# Substitutions in a nanobody against a response regulator receiver protein

The target is a response regulator receiver protein from Verrucomicrobiota.

Target sequence: MSAVLAQIYIIDDEASVCTAYARLIRSAKMHPQMFASVEDFLRSEFTDENACVISDIQMPGISGIELPALLLKAGHKLPVIFVTAHDTPEARELAQTAGGAAYFRKPVDSQALLDAIEWSLRGQRHS

Starting nanobody, numbered sequentially rather than by an antibody scheme: DVQLQASGGGSVQAGGSLRLSCVASQNLSWPTFLGWYRQVPGSQRERVALIKEDDALYAGSVEGRFTISRDNAKNSIYLQMNNLKPEDSAVYYCRAMFPDSYWGQGTQVTVSS

Backbone model:
Amino acid sequence: MSAVLAQIYIIDDEASVCTAYARLIRSAKMHPQMFASVEDFLRSEFTDENACVISDIQMPGISGIELPALLLKAGHKLPVIFVTAHDTPEARELAQTAGGAAYFRKPVDSQALLDAIEWSLRGQRHS
Amino acid sequence: DVQLQASGGGSVQAGGSLRLSCVASQNLSWPTFLGWYRQVPGSQRERVALIKEDDALYAGSVEGRFTISRDNAKNSIYLQMNNLKPEDSAVYYCRAMFPDSYWGQGTQVTVSS
């Protein structure tokens, strides 16, 4: 068992969505942190150890799709799980090209989200 | 809309092997997860194995005994179950997560002492 809980960063401009994800993440014995924008997240003090991000794609300001490249440019290896209310073939292609760890249409199945989080965290610890 | 057809369940003595198959109604080329889950009566479905591209994750109770694999040409995923134990008895479900979650119908696996 880890002595420090996994850190799950939630980026979504809809506060109710953030609250719902945070409740699920806490129920799984992980620590959620919520942000209303990519800009707010990037200004925060985050870790890329035992951590991942869940980000909405379409938000005012910086799109969630840009986050993996911005993190890489800043020297971070932080997995990003994309979620979107507007699932299109174009959005899927953008998410795949950006290198997202997973991609889901909202509302997200709770088990699927937790499975994707576990997958993303394992990738950090194992390789 | 993705439809999943699971098969390959049956009865086997402890120590035996079975191979489960799951065929999808369309190509599963998205960067999402495919998996096998199992359920005993009175319990929630538990994750047995996940696969994304060529990487796999296993529940601790089956690691070393079960192998998940995929065949993109046949739109199929498989679960090879070796050294089966009575506690592996359950209804097994395949699942695809892209971008919604889809379940196959269950296939019963029964392992006798």
């Amino acid at each position: 068992m880890s002595a420090v809980l996994a850190q799950i960063y939630i980026i979504d401009d809809e506060a109710s969505v953030c609250t719902a994800y945070a409740r699920l993440i806490r129920s799984a014995k992980m620590h959620p942190q919520m942000f209303a924008s990519v800009e707010d997240f990037l200004r925060s003090e985050f870790t890329d150890e035992n951590a991942c991000v869940i980000s909405d794609i379409q938000m005012p300001g910086i799109s969630g799709i840009e986050l993996p490249a911005l993190l890489l440019k800043a020297g971070h290896k932080l997995p990003v799980i994309f979620v979107t209310a507007h699932d299109t073939p174009e959005a899927r292609e953008l998410a795949q090209t950006a290198g997202g760890a997973a991609y889901f249409r909202k509302p997200v199945d709770s088990q699927a989200l937790l499975d994707a989080i576990e997958w993303s965290l394992r990738g950090q610890r194992h390789s | 809309d993705v439809q999943l057809q699971a098969s390959g369940g049956g009865s086997v003595q402890a120590g035996g092997s079975l191979r489960l198959s799951c065929v999808a109604s369309q190509n599963l080329s998205w960067p999402t997860f495919l998996g096998w889950y199992r359920q005993v009566p009175g319990s929630q479905r538990e994750r047995v194995a996940l696969i994304k591209e060529d990487d796999a994750l296993y529940a601790g109770s089956v690691e070393g005994r079960f192998t998940i694999s995929r065949d993109n040409a046949k739109n199929s995923i498989y679960l090879q179950m070796n050294n089966l134990k009575p506690e592996d008895s359950a209804v097994y479900y395949c699942r695809a997560m892209f971008p919604d979650s889809y379940w196959g119908q269950g296939t019963q696996v029964t392992v006798s002492s």

All structures and binding effects described here are computed predictions, not experimental measurements.

## 1. Variant p.Leu50His, p.Lys52Met

Q: What do p.Leu50His and p.Lys52Met do in the nanobody's CDR2?

A: They are predicted to be strongly deleterious relative to the parent, the best design so far. In the parent, Leu50 rests against target Asp115 and Trp119, and Lys52 also lies against that tryptophan. The variant has no reliable binding pose. Disturbed packing around Trp119 is plausible, but neither substitution can be singled out.

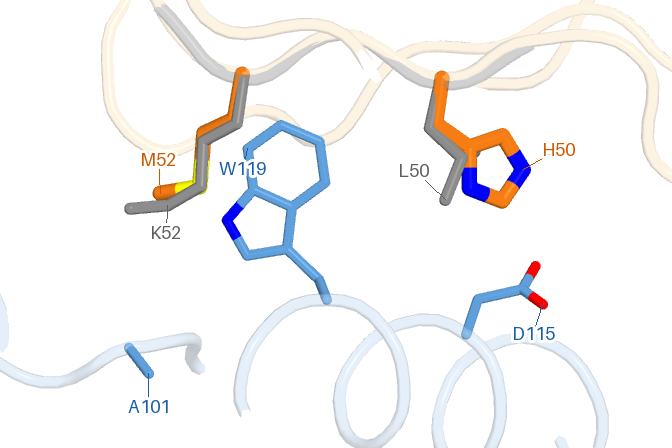
The p.Leu50His, p.Lys52Met variant laid onto the parent's pose, with old side chains gray, new ones orange, and target Ala101, Asp115 and Trp119 blue. The close-ups each come from a single predicted structure, whose polar contacts are dashed; the text goes by what most predictions agree on, which may be fewer bonds.

## 2. Variant p.Thr32Glu, p.Phe33Trp

Q: How does CDR1 respond to p.Thr32Glu with p.Phe33Trp?

A: The pair is predicted to be deleterious. Binder position 32 makes no lasting contact either way, and Trp33 meets target Ala102, Ala116 and Trp119 just as Phe33 does. Binder Asp55 even gains a salt bridge to target Arg122, so the contacts do not explain the decline.

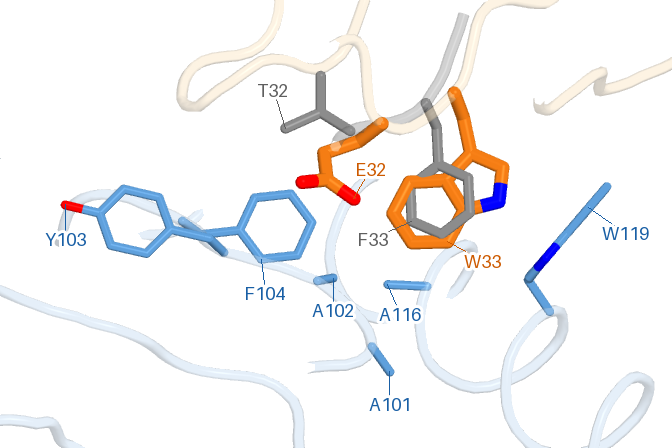
Substitutions p.Thr32Glu and p.Phe33Trp, with target Ala102, Ala116 and Trp119.

## 3. Variant p.Leu57Gly

Q: What happens when p.Leu57Gly removes a CDR2 side chain?

A: The substitution is predicted to be neutral and is not kept. Leu57 lies against target Glu118, Trp119 and Arg122, while glycine only grazes the latter two. The leucine's packing therefore seems dispensable.

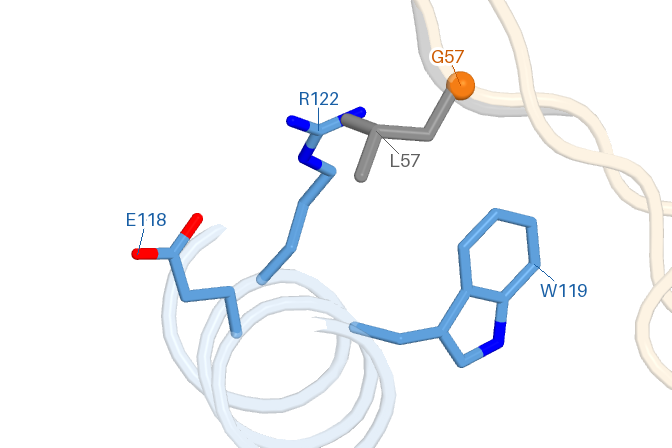
Substitution p.Leu57Gly, with target Glu118, Trp119 and Arg122.

## 4. Variant p.Met97Leu

Q: What does p.Met97Leu do in CDR3?

A: Its predicted effect is neutral, and the parent stays. Both hydrophobic side chains cover target Ala112, suggesting that leucine does much the same job. Binder Tyr37 adds packing against target Asp115 without evident benefit.

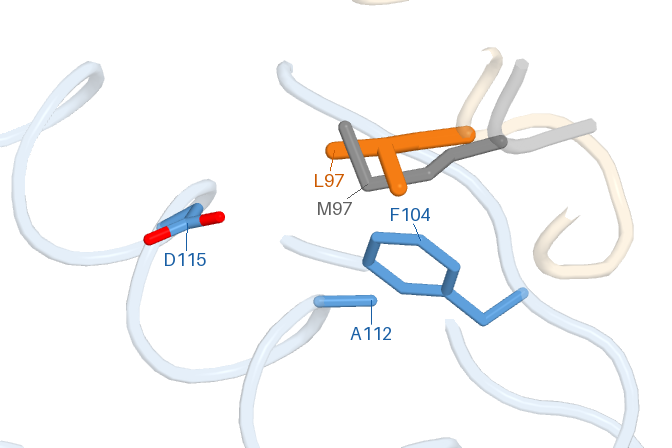
Substitution p.Met97Leu, with target Phe104, Ala112 and Asp115.

## 5. Variant p.Arg95Pro, p.Pro99Asp

Q: How do p.Arg95Pro and p.Pro99Asp fare in CDR3?

A: Together they are predicted to be strongly deleterious. The parent's Arg95 forms salt bridges with target Asp109 and Asp115. Its Pro99 sits against target Asp87, Arg92, Tyr103 and Arg105, with a backbone-to-backbone hydrogen bond to Arg105. The variant cannot be placed with confidence. Proline cannot make those salt bridges, and the new aspartate might repel target Asp87; either could contribute.

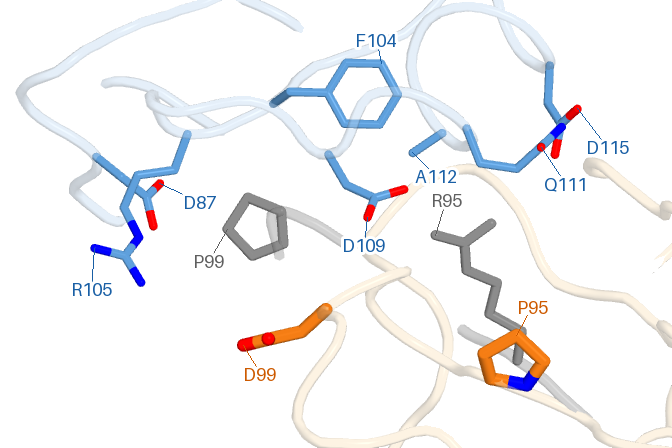
The p.Arg95Pro, p.Pro99Asp variant laid onto the parent's pose, with target Asp87, Arg105, Asp109 and Asp115.

## 6. Variant p.Leu50Lys

Q: What is the effect of p.Leu50Lys alone?

A: This substitution is predicted to be strongly deleterious. Leu50 contacts target Asp115 and Trp119, whereas with lysine no dependable pose emerges. Despite the nearby aspartate, the site probably needs a nonpolar side chain, since burying a charge is costly.

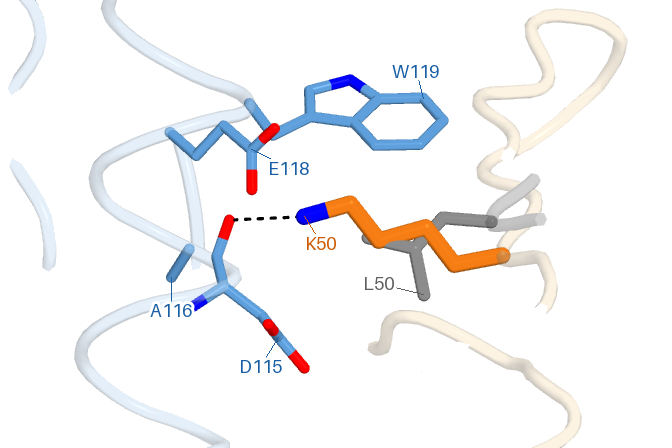
Substitution p.Leu50Lys, with target Asp115, Ala116, Glu118 and Trp119.

## 7. Variant p.Phe33Ile, p.Ile51Lys, p.Asp100Tyr

Q: What follows from changing all three CDRs with p.Phe33Ile, p.Ile51Lys and p.Asp100Tyr?

A: The combination is predicted to be strongly deleterious. In the parent, Phe33 covers target Ala102, Ala116 and Trp119, Ile51 brushes that tryptophan, and Asp100 pairs with target Arg105. The variant's placement is uncertain. Losing a ring, adding a charge and removing a salt bridge could each matter.

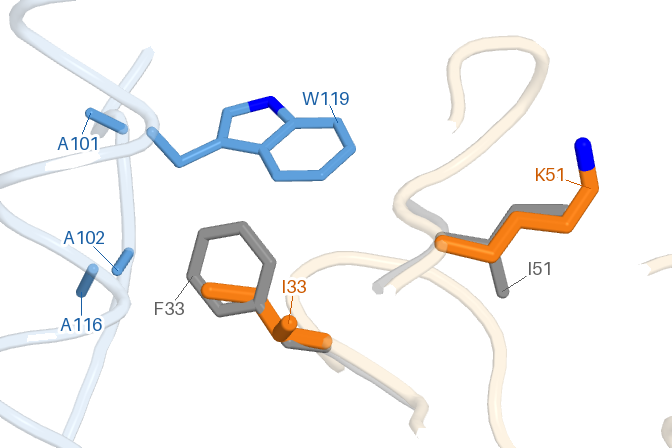
Substitutions p.Phe33Ile and p.Ile51Lys, with target Ala102, Ala116 and Trp119.

## 8. Variant p.Asp55Glu

Q: What does lengthening a CDR2 acid through p.Asp55Glu do?

A: The change is predicted to be neutral and is not adopted. Either acid leans on target Trp119, and binder Arg95 picks up contact with target Ala112. The extra methylene appears to be tolerated without adding much.

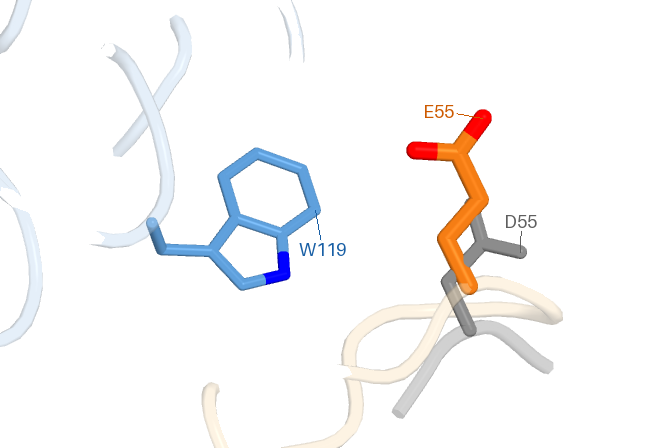
Substitution p.Asp55Glu, with target Trp119.

## 9. Variant p.Pro31Gly, p.Lys52Asn, p.Pro99Tyr

Q: How do p.Pro31Gly, p.Lys52Asn and p.Pro99Tyr compare with the parent?

A: They are predicted to be deleterious. Binder position 31 loses its faint contact with target Ala101 and Ala102, while Asn52 still meets target Trp119. Tyr99 keeps the backbone bond to target Arg105 but no longer packs against that residue. Removing two prolines may also loosen the loops, though the effects cannot be separated.

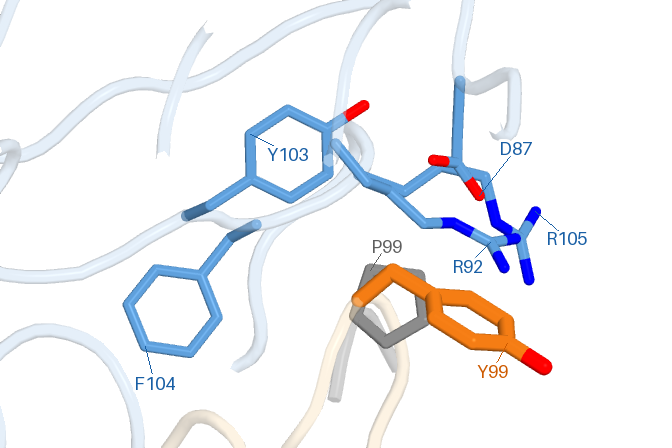
Substitution p.Pro99Tyr, with target Asp87, Arg92, Tyr103 and Arg105.

## 10. Variant p.Arg95Asp

Q: What comes of the CDR3 charge reversal p.Arg95Asp?

A: It is predicted to be deleterious. Arg95 bridges to target Asp109 and Asp115 and lies along Gln111, whereas aspartate holds no persistent contact. This acidic patch appears to favor a long, positive side chain, which also fits variant 5.

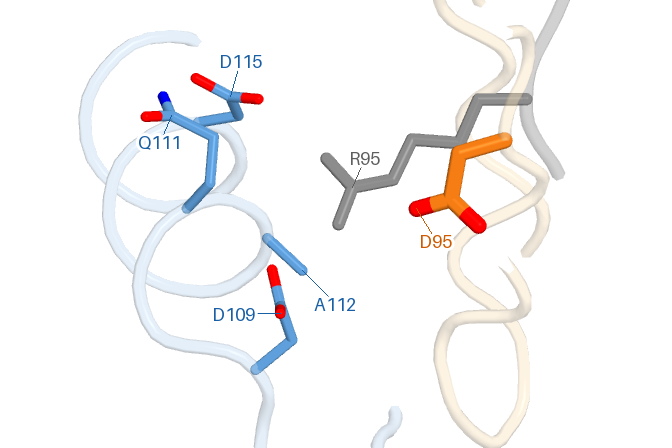
Substitution p.Arg95Asp, with target Asp109, Gln111 and Asp115.

## 11. Variant p.Ile51Leu, p.Lys52Asn, p.Leu57Ala

Q: How does CDR2 respond to p.Ile51Leu, p.Lys52Asn and p.Leu57Ala?

A: The predicted effect is deleterious. Binder position 51 loses its light touch on target Trp119, which Asn52 still contacts. Ala57 reaches target Trp119 and Arg122 but not Glu118. Because glycine at 57 is neutral, the other two substitutions are likelier causes, although neither is isolated.

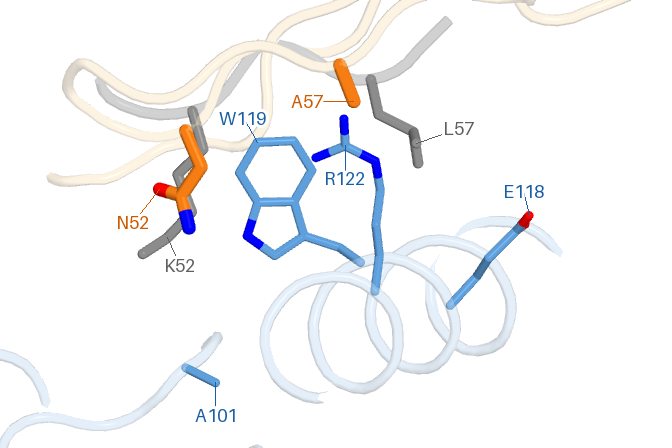
Substitutions p.Lys52Asn and p.Leu57Ala, with target Glu118, Trp119 and Arg122.

## 12. Variant p.Pro99Arg, p.Ser101Asn

Q: What do p.Pro99Arg and p.Ser101Asn do in CDR3?

A: The pair is predicted to be neutral, leaving the parent in place. Arg99 gains a salt bridge to target Asp87 and a backbone bond to target Tyr103, but approaches the target's positive Arg92 and Arg105. Attraction and repulsion may cancel. Binder Asn101 contacts target Asp109 as serine does.

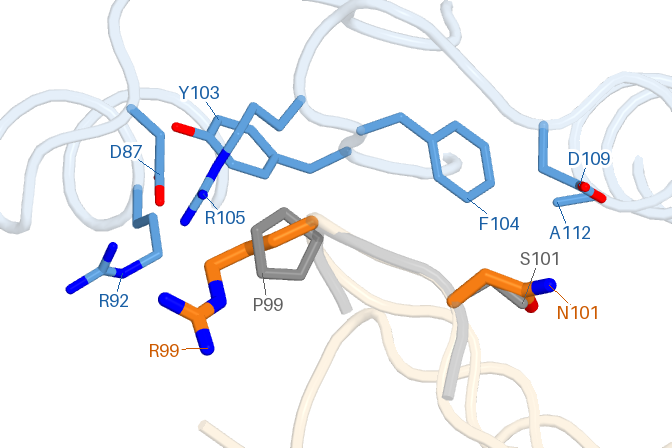
Substitutions p.Pro99Arg and p.Ser101Asn, with target Asp87, Arg92, Tyr103, Arg105 and Asp109.

## 13. Variant p.Pro99Val

Q: What is the effect of p.Pro99Val?

A: It is predicted to be beneficial, and this variant becomes the parent. Valine preserves the packing against target Asp87, Arg92, Tyr103 and Arg105 and the backbone bond to Arg105, and adds a backbone bond to Tyr103. Unlike proline, it has an amide hydrogen to donate. That may help it pair with the target strand here, without the charge conflict arginine brings.

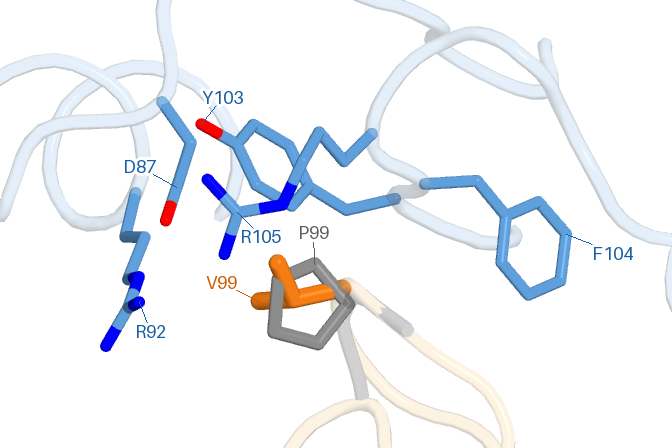
Substitution p.Pro99Val, with target Asp87, Arg92, Tyr103 and Arg105.

## 14. Variant p.Pro31Thr, p.Leu57Ile, p.Tyr58Leu

Q: How do p.Pro31Thr, p.Leu57Ile and p.Tyr58Leu fare together?

A: This set is predicted to be deleterious. Binder position 31 stops grazing target Tyr103. Ile57 retains leucine's contacts with target Glu118, Trp119 and Arg122, and binder position 58 begins to brush that arginine. These small shifts leave the result unexplained.

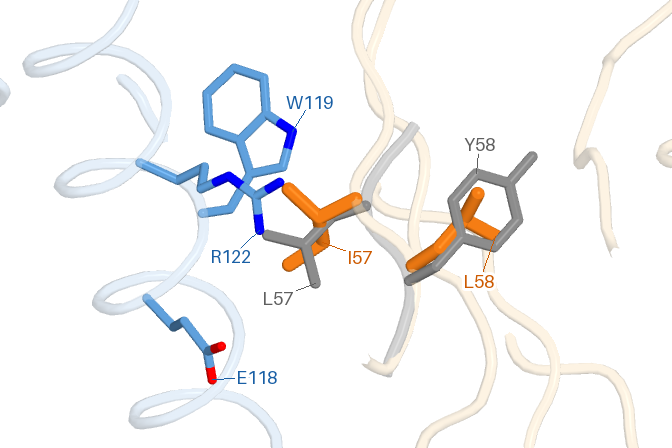
Substitutions p.Leu57Ile and p.Tyr58Leu, with target Glu118, Trp119 and Arg122.

## 15. Variant p.Pro31Tyr, p.Lys52Phe

Q: What happens when p.Pro31Tyr and p.Lys52Phe introduce two aromatic rings?

A: The variant is predicted to be strongly deleterious. In this parent, Lys52 hydrogen-bonds to the backbone of target Ala101 as well as lying against target Trp119. Phenylalanine keeps only the packing, and Tyr31 loses proline's slight contact with target Tyr103. The missing bond and an altered CDR1 shape are both possible causes.

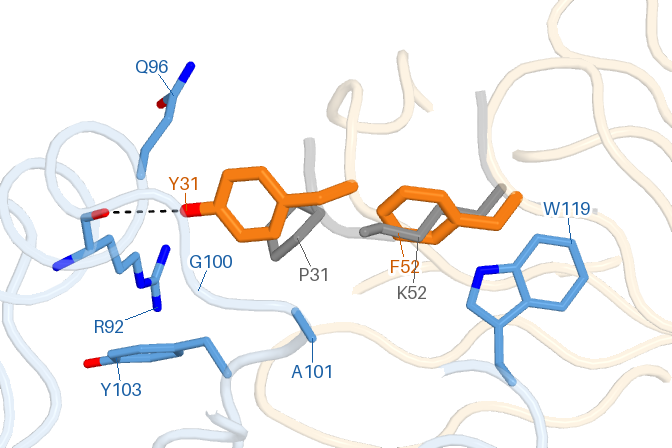
Substitutions p.Pro31Tyr and p.Lys52Phe, with target Ala101, Tyr103 and Trp119.

## 16. Variant p.Asp100Gln

Q: What does exchanging an acid for an amide through p.Asp100Gln do?

A: The exchange is predicted to be deleterious. The salt bridge to target Arg105 becomes a hydrogen bond, suggesting that the charge itself matters. Binder Phe98 also loses contact with target Tyr103, while binder Met97 gains contact with target Asp115.

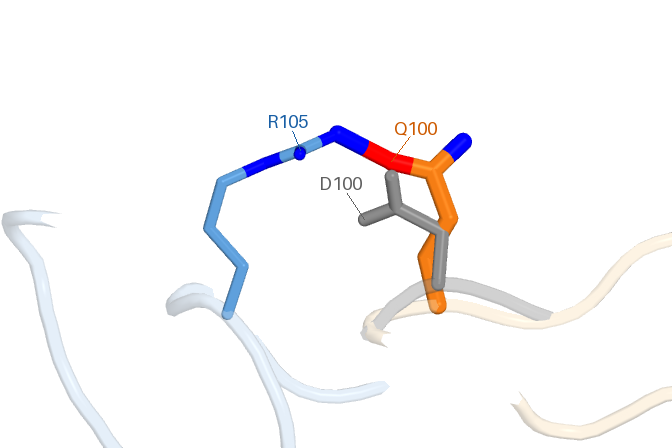
Substitution p.Asp100Gln, with target Arg105.

## 17. Variant p.Lys52Leu, p.Val99Gly

Q: What follows from p.Lys52Leu with p.Val99Gly?

A: A deleterious effect is predicted. Leu52 stays against target Trp119 but cannot bond to target Ala101. Gly99 loses valine's packing and its backbone bonds to target Tyr103 and Arg105, only skimming residues between target Phe104 and Asp109. CDR1 gains contacts while binder Leu50 leaves target Trp119, suggesting a shifted pose. An amide hydrogen at 99 evidently does not guarantee strand pairing.

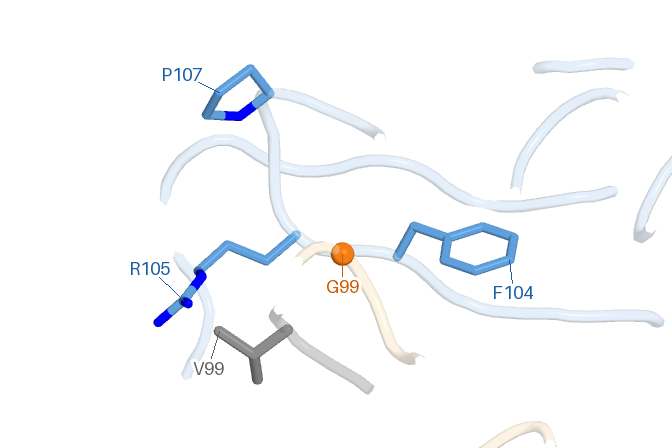
Substitution p.Val99Gly, with the parent laid onto the variant's pose beside target Phe104, Arg105 and Pro107.

## 18. Variant p.Leu57Met, p.Phe98Ala

Q: How do p.Leu57Met and p.Phe98Ala compare with the parent?

A: They are predicted to be beneficial, and both are carried forward. Met57 keeps leucine's contacts with target Glu118, Trp119 and Arg122, and binder Asp55 gains a salt bridge to that arginine. Phe98 rests on target Arg92 and Tyr103, whereas alanine only grazes Tyr103 and Phe104. Binder Val99 loses its backbone bond to target Tyr103. A flexible methionine or a less crowded CDR3 might improve the fit, but neither can be credited alone.

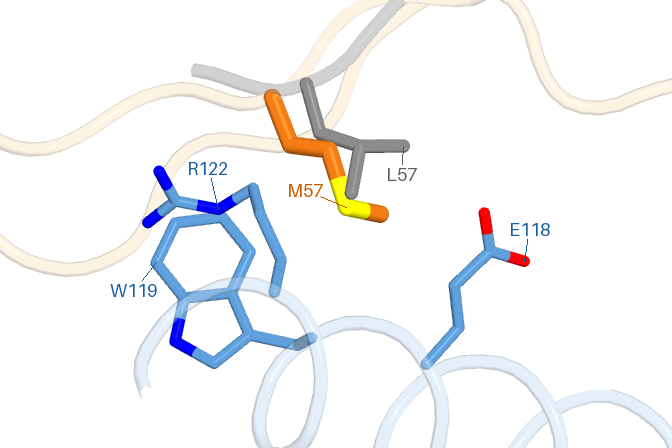
Substitution p.Leu57Met, with target Glu118, Trp119 and Arg122.

## 19. Variant p.Leu34Met, p.Met97Ile, p.Val99Pro

Q: What comes of combining p.Leu34Met, p.Met97Ile and p.Val99Pro?

A: The combination is predicted to be beneficial, and all three are kept. Binder position 34 has no stable target contact before or after. Ile97 retains target Ala112 and trades Asp115 for Phe104, a better match for a nonpolar side chain. Of valine's packing partners, Pro99 keeps only target Tyr103, though the backbone bond to target Arg105 remains. Binder Pro31, Ala98 and Ser101 gain packing against target Arg92, Phe104 and Asp109, respectively. The loops may settle differently, but this does not show that restoring proline helps by itself.

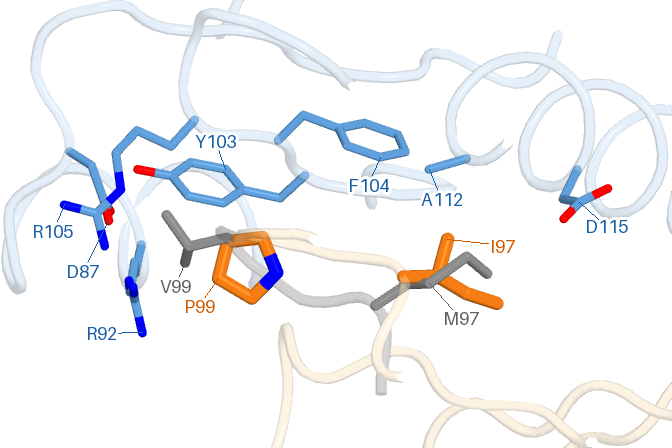
Substitutions p.Met97Ile and p.Val99Pro, with target Tyr103, Phe104, Arg105 and Ala112.

## The resulting design

Variant 19 is the best overall, with a large predicted improvement over the start. It carries p.Leu34Met, p.Leu57Met, p.Met97Ile and p.Phe98Ala, and position 99 is proline again.

Final sequence: DVQLQASGGGSVQAGGSLRLSCVASQNLSWPTFMGWYRQVPGSQRERVALIKEDDAMYAGSVEGRFTISRDNAKNSIYLQMNNLKPEDSAVYYCRAIAPDSYWGQGTQVTVSS

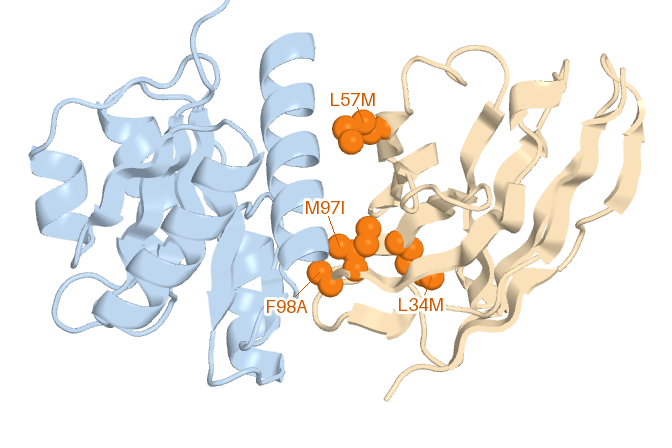
The whole final complex, with the target pale blue, the binder pale orange and side chains that differ from the start as orange spheres.

## What this target wants from a binder

Around the target helix bearing Trp119, the predictions favor nonpolar packing from binder Phe33 and Leu50. They also favor keeping Lys52, which combines packing with a hydrogen bond to the backbone of target Ala101. Every variant replacing it fares worse, as does every variant replacing Pro31, although always alongside other substitutions. Binder positions 55 and 57 are more tolerant.

The predictions also favor complementary charges: binder Arg95 facing target Asp109, and binder Asp100 facing target Arg105. The framework's Tyr37 and Arg47 engage target Asp115, and binder Trp30 covers target Arg92, Ala95, Gln96 and Tyr103, but these three binder positions are untested.

Along the target strand from Tyr103 to Arg105, the best design uses compact nonpolar residues, Ile97, Ala98 and Pro99, with a backbone bond to target Arg105. Valine also serves at 99, and is preferred in the starting context.

The clearest things to avoid are lysine at binder position 50, charge reversal at 95 and loss of the acid at 100, each predicted to be deleterious on its own.